An antibody Fv against a PadR family regulator

The surface this antibody covered ran from a helical face of the target across to a pair of strands and the loop joining them. The target was a PadR family transcriptional regulator from Micromonospora, possibly just one domain of it. Every structure and binding effect here was a model prediction, not an experimental finding.

Target sequence: MDLSEQTFLILSALADQPRHGYAVVREVDQMTDGRIRLRAGTLYGALDRLVAQGLIAPDHDEVEKGRLRRFYKLTDAGADAIRAESQRMAGAVRLAEERLSKRAARNTPRLGTTG

Starting design: VH: DVQLQESGPSLVKPSQTLSLTCSVTGDSITSDSWSWIRKFPGNRLEYMGYVVRDGTTYYNPSLKSRISITRDTSKNQYYLDLNSVTTEDTATYYCANYQLAYWGQGTLVTVSA VL: DIVLTQSPATLSVTPGNSVSLSCRASQSIIMGLHWYQQKSHESPRLLIKYIDFRQSGIPSRFSGSGSGTDFTLSINSVETEDFGMYFCQQNDAAPSTFGGGTKLEIK

Predicted structure:
Amino acid sequence: MDLSEQTFLILSALADQPRHGYAVVREVDQMTDGRIRLRAGTLYGALDRLVAQGLIAPDHDEVEKGRLRRFYKLTDAGADAIRAESQRMAGAVRLAEERLSKRAARNTPRLGTTG
Amino acid sequence: DVQLQESGPSLVKPSQTLSLTCSVTGDSITSDSWSWIRKFPGNRLEYMGYVVRDGTTYYNPSLKSRISITRDTSKNQYYLDLNSVTTEDTATYYCANYQLAYWGQGTLVTVSA
Amino acid sequence: DIVLTQSPATLSVTPGNSVSLSCRASQSIIMGLHWYQQKSHESPRLLIKYIDFRQSGIPSRFSGSGSGTDFTLSINSVETEDFGMYFCQQNDAAPSTFGGGTKLEIK
Repeated sequence: MDLSEQTFLILSALADQPRHGYAVVREVDQMTDGRIRLRAGTLYGALDRLVAQGLIAPDHDEVEKGRLRRFYKLTDAGADAIRAESQRMAGAVRLAEERLSKRAARNTPRLGTTG
Repeated sequence: DVQLQESGPSLVKPSQTLSLTCSVTGDSITSDSWSWIRKFPGNRLEYMGYVVRDGTTYYNPSLKSRISITRDTSKNQYYLDLNSVTTEDTATYYCANYQLAYWGQGTLVTVSA
Repeated sequence: DIVLTQSPATLSVTPGNSVSLSCRASQSIIMGLHWYQQKSHESPRLLIKYIDFRQSGIPSRFSGSGSGTDFTLSINSVETEDFGMYFCQQNDAAPSTFGGGTKLEIK
């Protein structure tokens, strides 16, 4: 299962503890140093899809200052999806680094072997 | 297929307690949190309060001394009691889930001598 | 309490044209701003949750936007079935409150 960057980050934000929607927004913002700031519609659309796919589940509700907030948790299937995507990303990173090393070697003057 | 239906008197005298029942079908009331909302003449909506799936309640401060929301999980019903009513409590009363995605049809309650 | 002011009170439109309905809050709202439609003799119908999350079964011509204190419900190419009352609601701070509504009517 290929995950979008946003989906991967949402799942990762739930990997260590259950969180409610606004807390997920803050975690993704922090994980990306502000590069990704999820809009409410994008977030809750993604949460609905991820629940339907069985990758996350409702965990519990809390009342905070008179508001009822729903917490979500990562399921075992969700954890497996993150792990699989991490493995694919690691492979792609290795390939890119290898090709960039070849590019740098091609552009760098050689000194120890006069040719 | 969750359905809600309000029931209770349509006429209540001033100083009495307005008591309404919301009957829920298609889901257990312990699987969601449930609200009461009212609509006054002139289209003004007021959120009255809710009961959480664990049984705790929240009441709008404007109604705090007069409102009670309770439930009976064996009957799959929850209830509104509003004490000491006046003509200003004349409204259409709705039950709904907390997210306000499922609403009853509403019941008009008139407070009149 | 957070007061929600909806404007205009009445909006007359010819079917096929697009409209925007305003909801202004007395304090900033982070996420908990929602939109409802209520037709005559019907219960309110949830359209949009959390500013811009359109609910299942709601036509794509409905959209929500805004931030801070200024929020908008947009209806692209109004259809005859869209006429009725529209309410905004905040659930960011207790107690939850509703706007006074905008009546959308045929021009």

Numbering ran sequentially along each chain, and residues without a heavy-chain or light-chain label belong to the target. A script chose the changes, making each in the best design so far, the incumbent.

Step 1. We began with light-chain F53V in CDR-L2, where the phenylalanine had lain across Gly41, Tyr44, Gly45 and Asp48. Predicted affinity declined sharply from the incumbent. No reliable pose emerged; valine was probably too short to cover this glycine-rich stretch of helix.

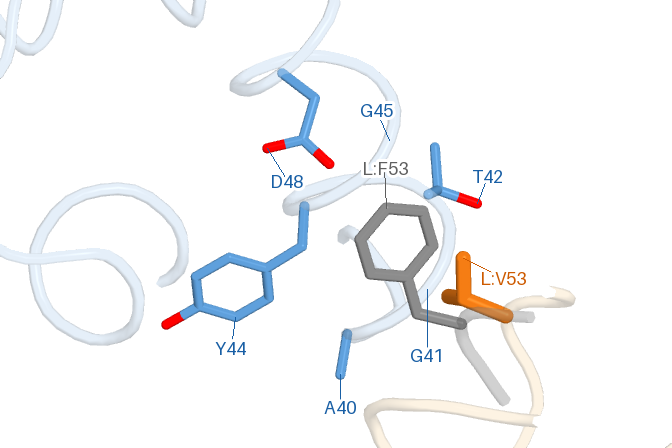
Light-chain F53V near Gly41, Tyr44, Gly45 and Asp48, with the old side chain gray, the new one orange and target residues blue. In every panel, a dashed line is a polar contact in that particular model; a bond that most other predictions lack is treated as absent in the text.

Step 2. Next came heavy-chain Y98F with light-chain N91R. The CDR-H3 tyrosine had rested against Leu68 and hydrogen-bonded to its backbone, while the CDR-L3 asparagine had grazed Arg67. The predicted effect was much weaker binding. The complex could not be placed confidently, and either the missing hydroxyl or a positive charge near Arg67 might have been responsible.

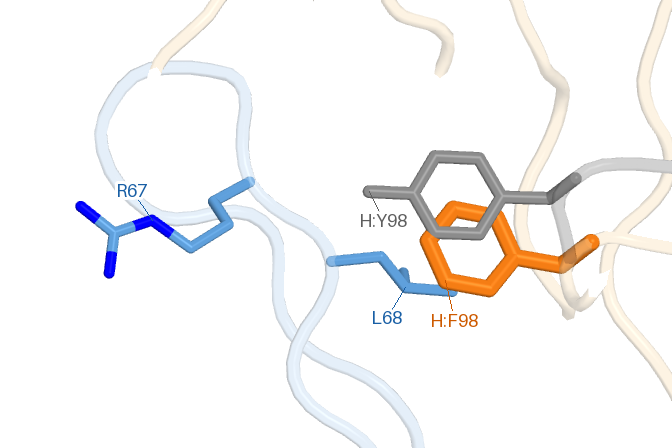
Heavy-chain Y98F beside Arg67 and Leu68.

Step 3. Light-chain Y50L replaced a CDR-L2 ring that had leaned on Ala40 and Tyr44. Placed in the incumbent, it shifted modelled binding very unfavorably. With no dependable pose, we could only infer that leucine was a poor substitute for the broad aromatic surface.

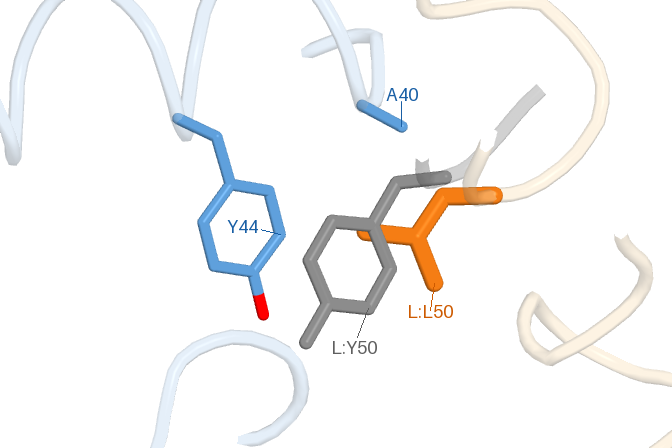
Light-chain Y50L beside Ala40 and Tyr44.

Step 4. Light-chain N91S/A94N altered CDR-L3, where the asparagine had brushed Arg67 and the alanine had sat against Gly66. With these changes, computed affinity fell steeply. The pose was again uncertain, leaving no contacts to explain the loss.

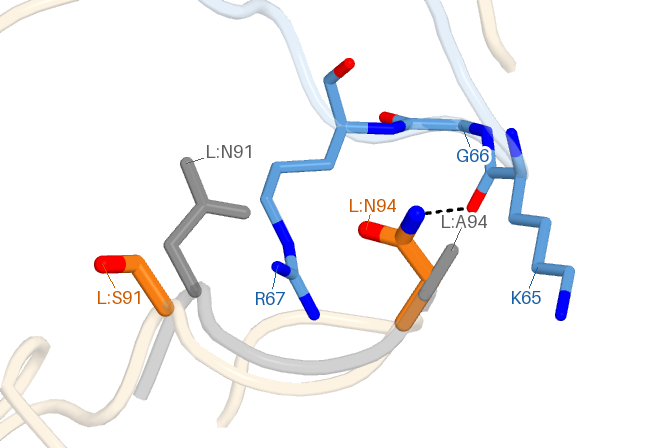
Light-chain N91S/A94N near Lys65, Gly66 and Arg67.

Step 5. Heavy-chain Y58V came with light-chain I30E. The CDR-H2 tyrosine had touched Gly66, and the CDR-L1 isoleucine Tyr22. Put simply, the pair was predicted to make the binder stick more tightly, and it joined the incumbent. The valine met Val63 as well as Gly66, and the glutamate added a hydrogen bond to Tyr22. Elsewhere, heavy-chain Tyr50 gained a hydrogen bond to the Leu68 backbone and light-chain Asp92 a salt bridge with Arg67, though light-chain Met31 left Tyr44. Either change could have driven the gain.

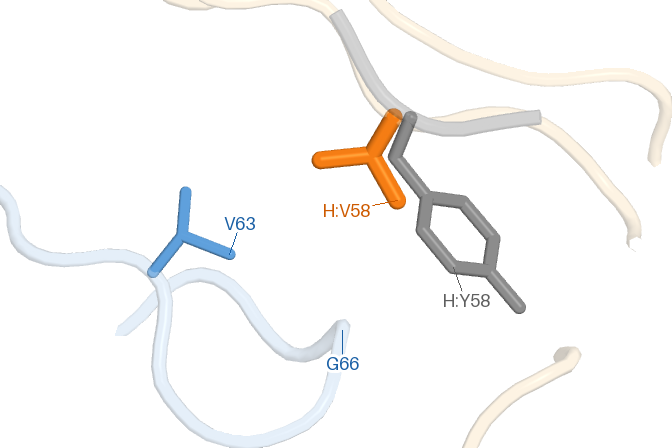
Heavy-chain Y58V beside Val63 and Gly66.

Step 6. Heavy-chain Y98F was now paired with light-chain E30R, at residues that had hydrogen-bonded to the Leu68 backbone and to Tyr22, respectively. Expected affinity dropped far below the incumbent's. No trustworthy pose was found. Phenylalanine lacked the hydroxyl, and arginine brought positive charge toward an arginine-rich surface, so both were suspects.

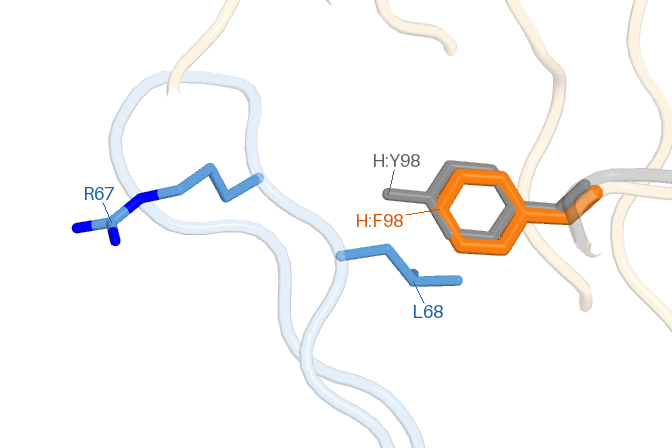
Heavy-chain Y98F with Arg67 and Leu68.

Step 7. Light-chain M31D replaced a CDR-L1 methionine that had contacted Tyr22 and Ala40. The predicted effect was much stronger binding, and we kept the change. The aspartate stayed against Tyr22, hydrogen-bonded to Tyr44 and formed a salt bridge with Arg67, while light-chain Glu30 gained one with Arg69. Satisfying these polar partners apparently outweighed the contacts lost between heavy-chain Val58 and Gly66 and between light-chain Tyr50 and Ala40.

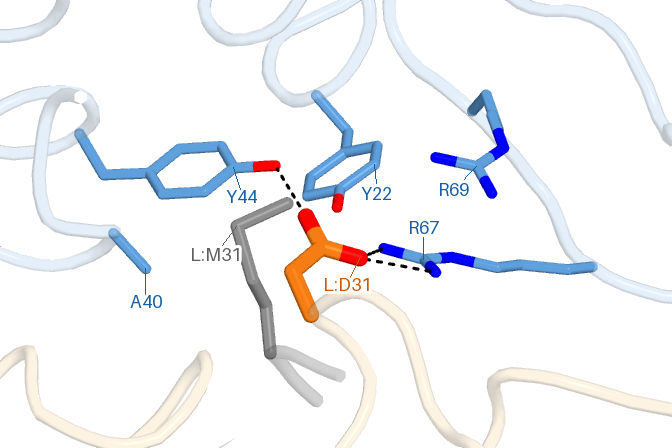
Light-chain M31D among Tyr22, Ala40, Tyr44, Arg67 and Arg69.

Step 8. Light-chain F53L/Q55H changed the phenylalanine covering Gly41, Tyr44 and Gly45, plus a glutamine with no steady target contact. Together they shifted modelled binding favorably and were carried forward. Leucine covered the same patch, perhaps because it reached farther than valine, while the histidine made no lasting contact. Heavy-chain Val58 regained Gly66, and light-chain Tyr50 regained Ala40 and formed a backbone-to-backbone hydrogen bond with Gly41. The loop may have seated better, though neither change was tested alone.

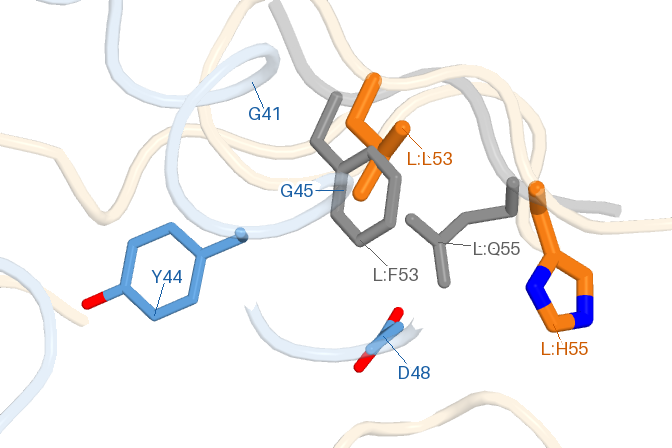
Light-chain F53L/Q55H, with Gly41, Tyr44, Gly45 and Asp48 drawn.

Step 9. Heavy-chain Y98R with light-chain L53S replaced the tyrosine on Leu68 and the leucine on Gly41, Tyr44 and Gly45. Here computed affinity fell heavily. The model settled on no convincing pose, plausibly because both the strand and the helix lost nonpolar cover.

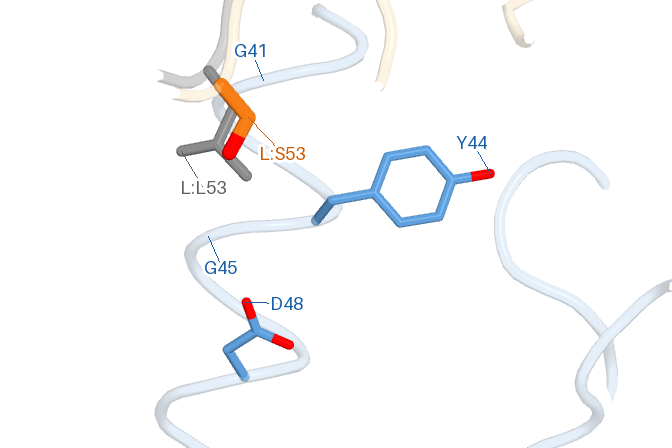
Light-chain L53S near Gly41, Tyr44, Gly45 and Asp48.

Step 10. Heavy-chain Y50M/R53Q altered CDR-H2. The tyrosine had rested on Leu68 and hydrogen-bonded to the backbone of Gly66 and Leu68; the arginine had formed a salt bridge with Asp61, close to the like charge of Arg70. In short, the binder was predicted to stick far less tightly. Methionine kept only the nonpolar Leu68 contact, and glutamine scarcely reached Asp61. Losing those polar links probably cost more than any relief from repulsion.

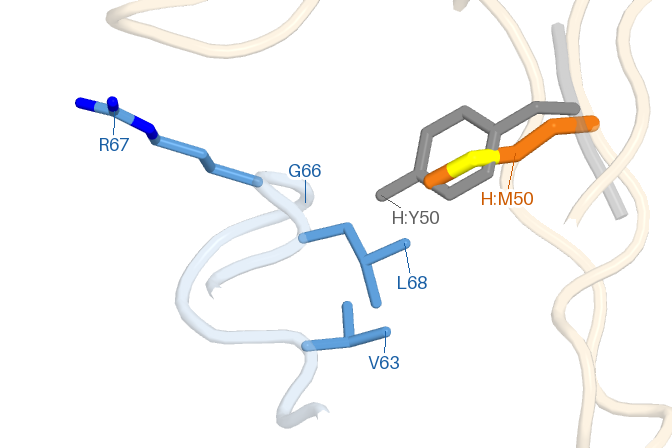
Heavy-chain Y50M near Val63, Gly66, Arg67 and Leu68.

Step 11. Then came light-chain E30L/Y50L. The glutamate had touched Tyr22 and by now formed salt bridges with Arg26 and Arg69; the tyrosine had engaged Ala40, Gly41 and Tyr44. Predicted affinity showed a large decline from the incumbent. The leucines kept only Tyr22 and Tyr44, respectively, and light-chain Asp31 lost its hold on Tyr44. New contacts elsewhere, to Ala40 and the Lys65 backbone, apparently could not compensate.

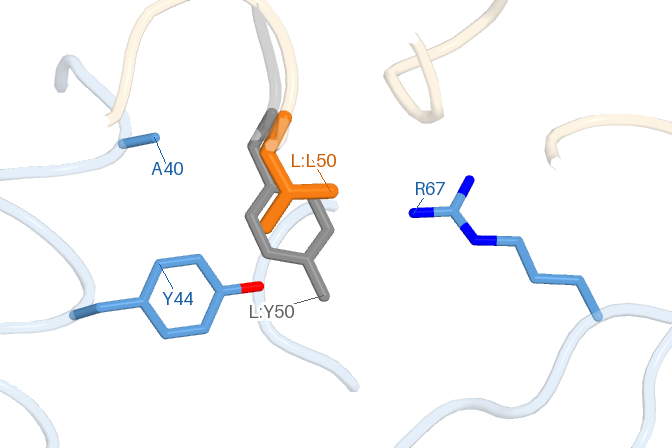
Light-chain Y50L near Ala40, Tyr44 and Arg67, with the old binder laid onto the new pose.

Step 12. Light-chain A94R replaced the small side chain against Gly66. The expected effect was weaker binding. Arginine still touched Gly66, so the contacts did not explain the result, though positive charge near Lys65 and Arg67 may have been unwelcome.

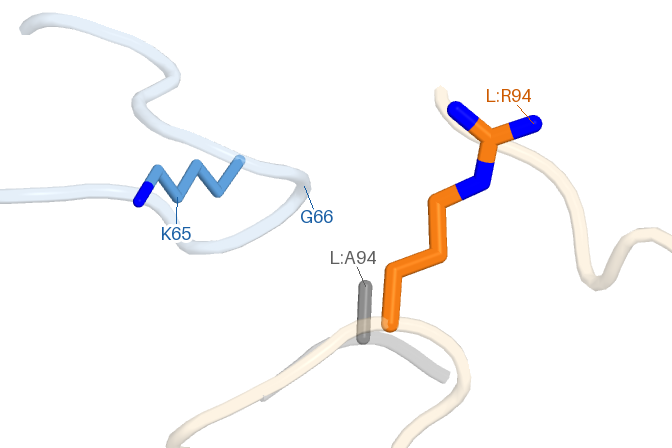
Light-chain A94R beside Lys65 and Gly66.

Step 13. Light-chain E30Y exchanged the glutamate that had met Tyr22, Arg26 and Arg69. In the incumbent, it shifted predicted binding strongly for the worse. The ring kept Tyr22 but lost the salt bridges; light-chain Asp31 lost close contact with Tyr22 and Tyr44, and light-chain Tyr50 its bond to Gly41. Negative charge seemed to matter here, consistent with the arginine and leucine variants.

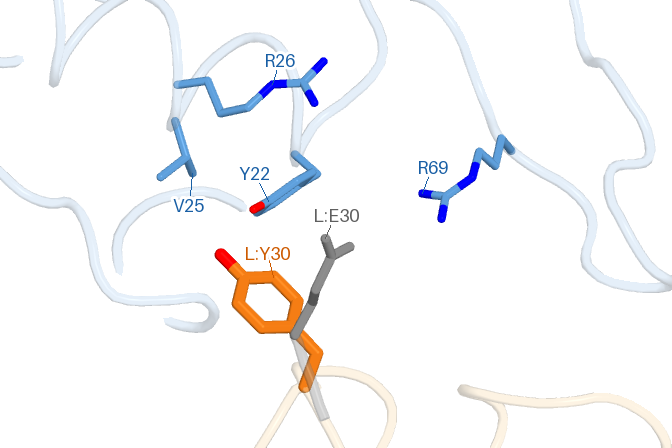
Light-chain E30Y near Tyr22, Val25, Arg26 and Arg69.

Step 14. Light-chain D92W replaced the CDR-L3 aspartate paired with Arg67. With it, modelled affinity slid a long way. Tryptophan lay against Tyr22 and Arg67, bonding to the latter through its own backbone, and light-chain Asp31 picked up Ala40. But light-chain Glu30 lost Tyr22, Arg26 and Arg69, suggesting that added surface could not repay a disrupted charge network.

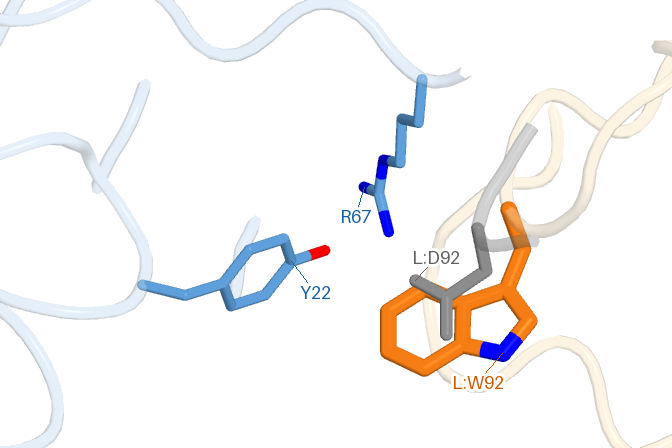
Light-chain D92W beside Tyr22 and Arg67.

Step 15. Heavy-chain Y50E changed the tyrosine that had held the backbone of Gly66 and Leu68. Simply put, the binder was expected to grip much less tightly. Glutamate hardly met Leu68 and made neither hydrogen bond, and light-chain Glu30 lost Arg26, although other heavy-chain residues gained contacts with Asp61 and Arg70. A carboxylate probably could replace neither the ring nor its hydrogen-donating hydroxyl.

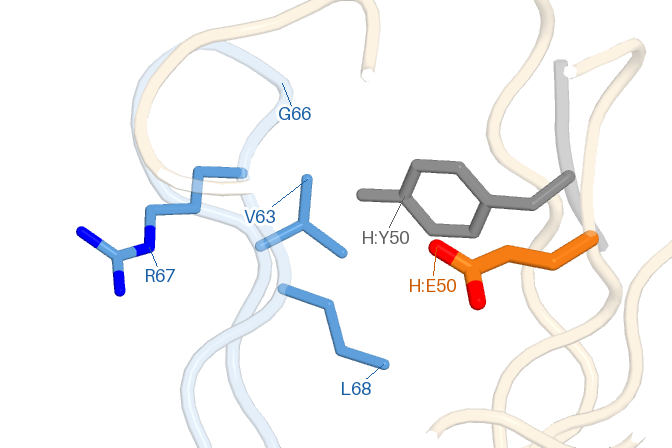
Heavy-chain Y50E near Val63, Gly66, Arg67 and Leu68.

Step 16. Light-chain D52Y/D92N replaced aspartates salt-bridged to Arg39 and Arg67, respectively; the first had also hydrogen-bonded to the Gly41 backbone. Computed affinity ended well below the incumbent's. The tyrosine touched Arg39 and Gly41 and bonded to the Thr42 backbone, the asparagine hydrogen-bonded to Arg67, and light-chain Glu30 again lost its partners. Neutral contacts were evidently poor substitutes for charge pairs, though the blame could not be divided.

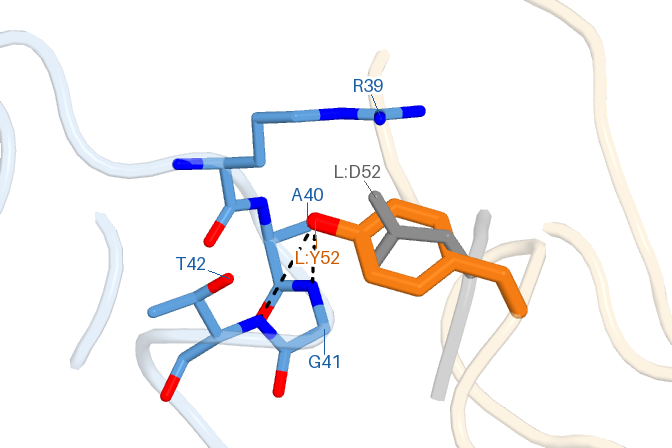
Light-chain D52Y near Arg39, Ala40, Gly41 and Thr42.

Step 17. Light-chain L53D/N91Y changed the leucine over Gly41, Tyr44 and Gly45 and an asparagine whose backbone had hydrogen-bonded to Arg67. The predicted effect was weaker binding. The tyrosine kept that bond, leaned on Arg67 and bonded to the Gly66 backbone. The aspartate retained only Gly41 and sat near the like charge of Asp48, making it the likelier, though unproven, culprit.

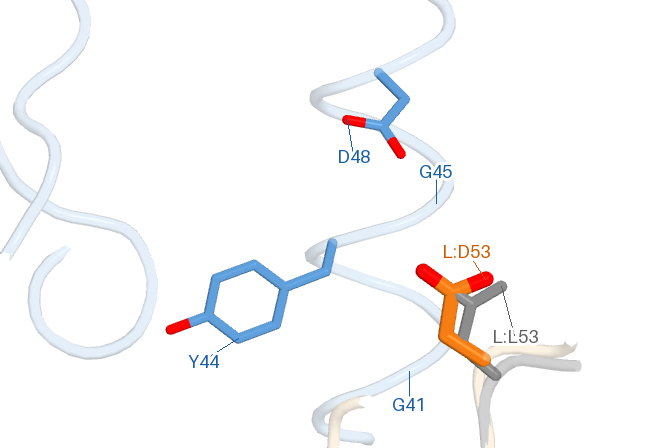
Light-chain L53D near Gly41, Tyr44, Gly45 and Asp48.

The best design overall was the incumbent from step 8, carrying heavy-chain Y58V and light-chain I30E/M31D/F53L/Q55H. It had a confidently modelled interface and was predicted to bind far better than the start.

Final design: VH: DVQLQESGPSLVKPSQTLSLTCSVTGDSITSDSWSWIRKFPGNRLEYMGYVVRDGTTVYNPSLKSRISITRDTSKNQYYLDLNSVTTEDTATYYCANYQLAYWGQGTLVTVSA VL: DIVLTQSPATLSVTPGNSVSLSCRASQSIEDGLHWYQQKSHESPRLLIKYIDLRHSGIPSRFSGSGSGTDFTLSINSVETEDFGMYFCQQNDAAPSTFGGGTKLEIK

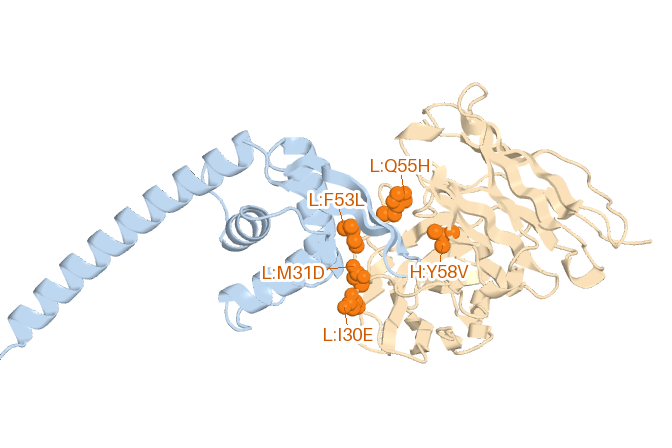
The whole final complex, with the target pale blue, the binder pale orange and side chains that differ from the start as orange spheres.

So what did this target want? The predictions favored acidic side chains facing its arginines: light-chain Glu30 for Arg26 and Arg69, light-chain Asp31 and Asp92 for Arg67 and, less directly tested, light-chain Asp52 for Arg39. On the helix, they favored an aromatic residue at light-chain 50 and a leucine-sized hydrophobe at light-chain 53. At Leu68, they favored tyrosines at heavy-chain 50 and 98, offering both a ring and a backbone-binding hydroxyl, with heavy-chain Arg53 nearby for Asp61; heavy-chain 53 and 98 were only ever changed in pairs with other positions. Small nonpolar residues at heavy-chain 58 and light-chain 94 suited Gly66. The things to avoid were added positive charge near the arginines, acids facing Leu68 or Asp48, and bulky rings in place of salt bridges.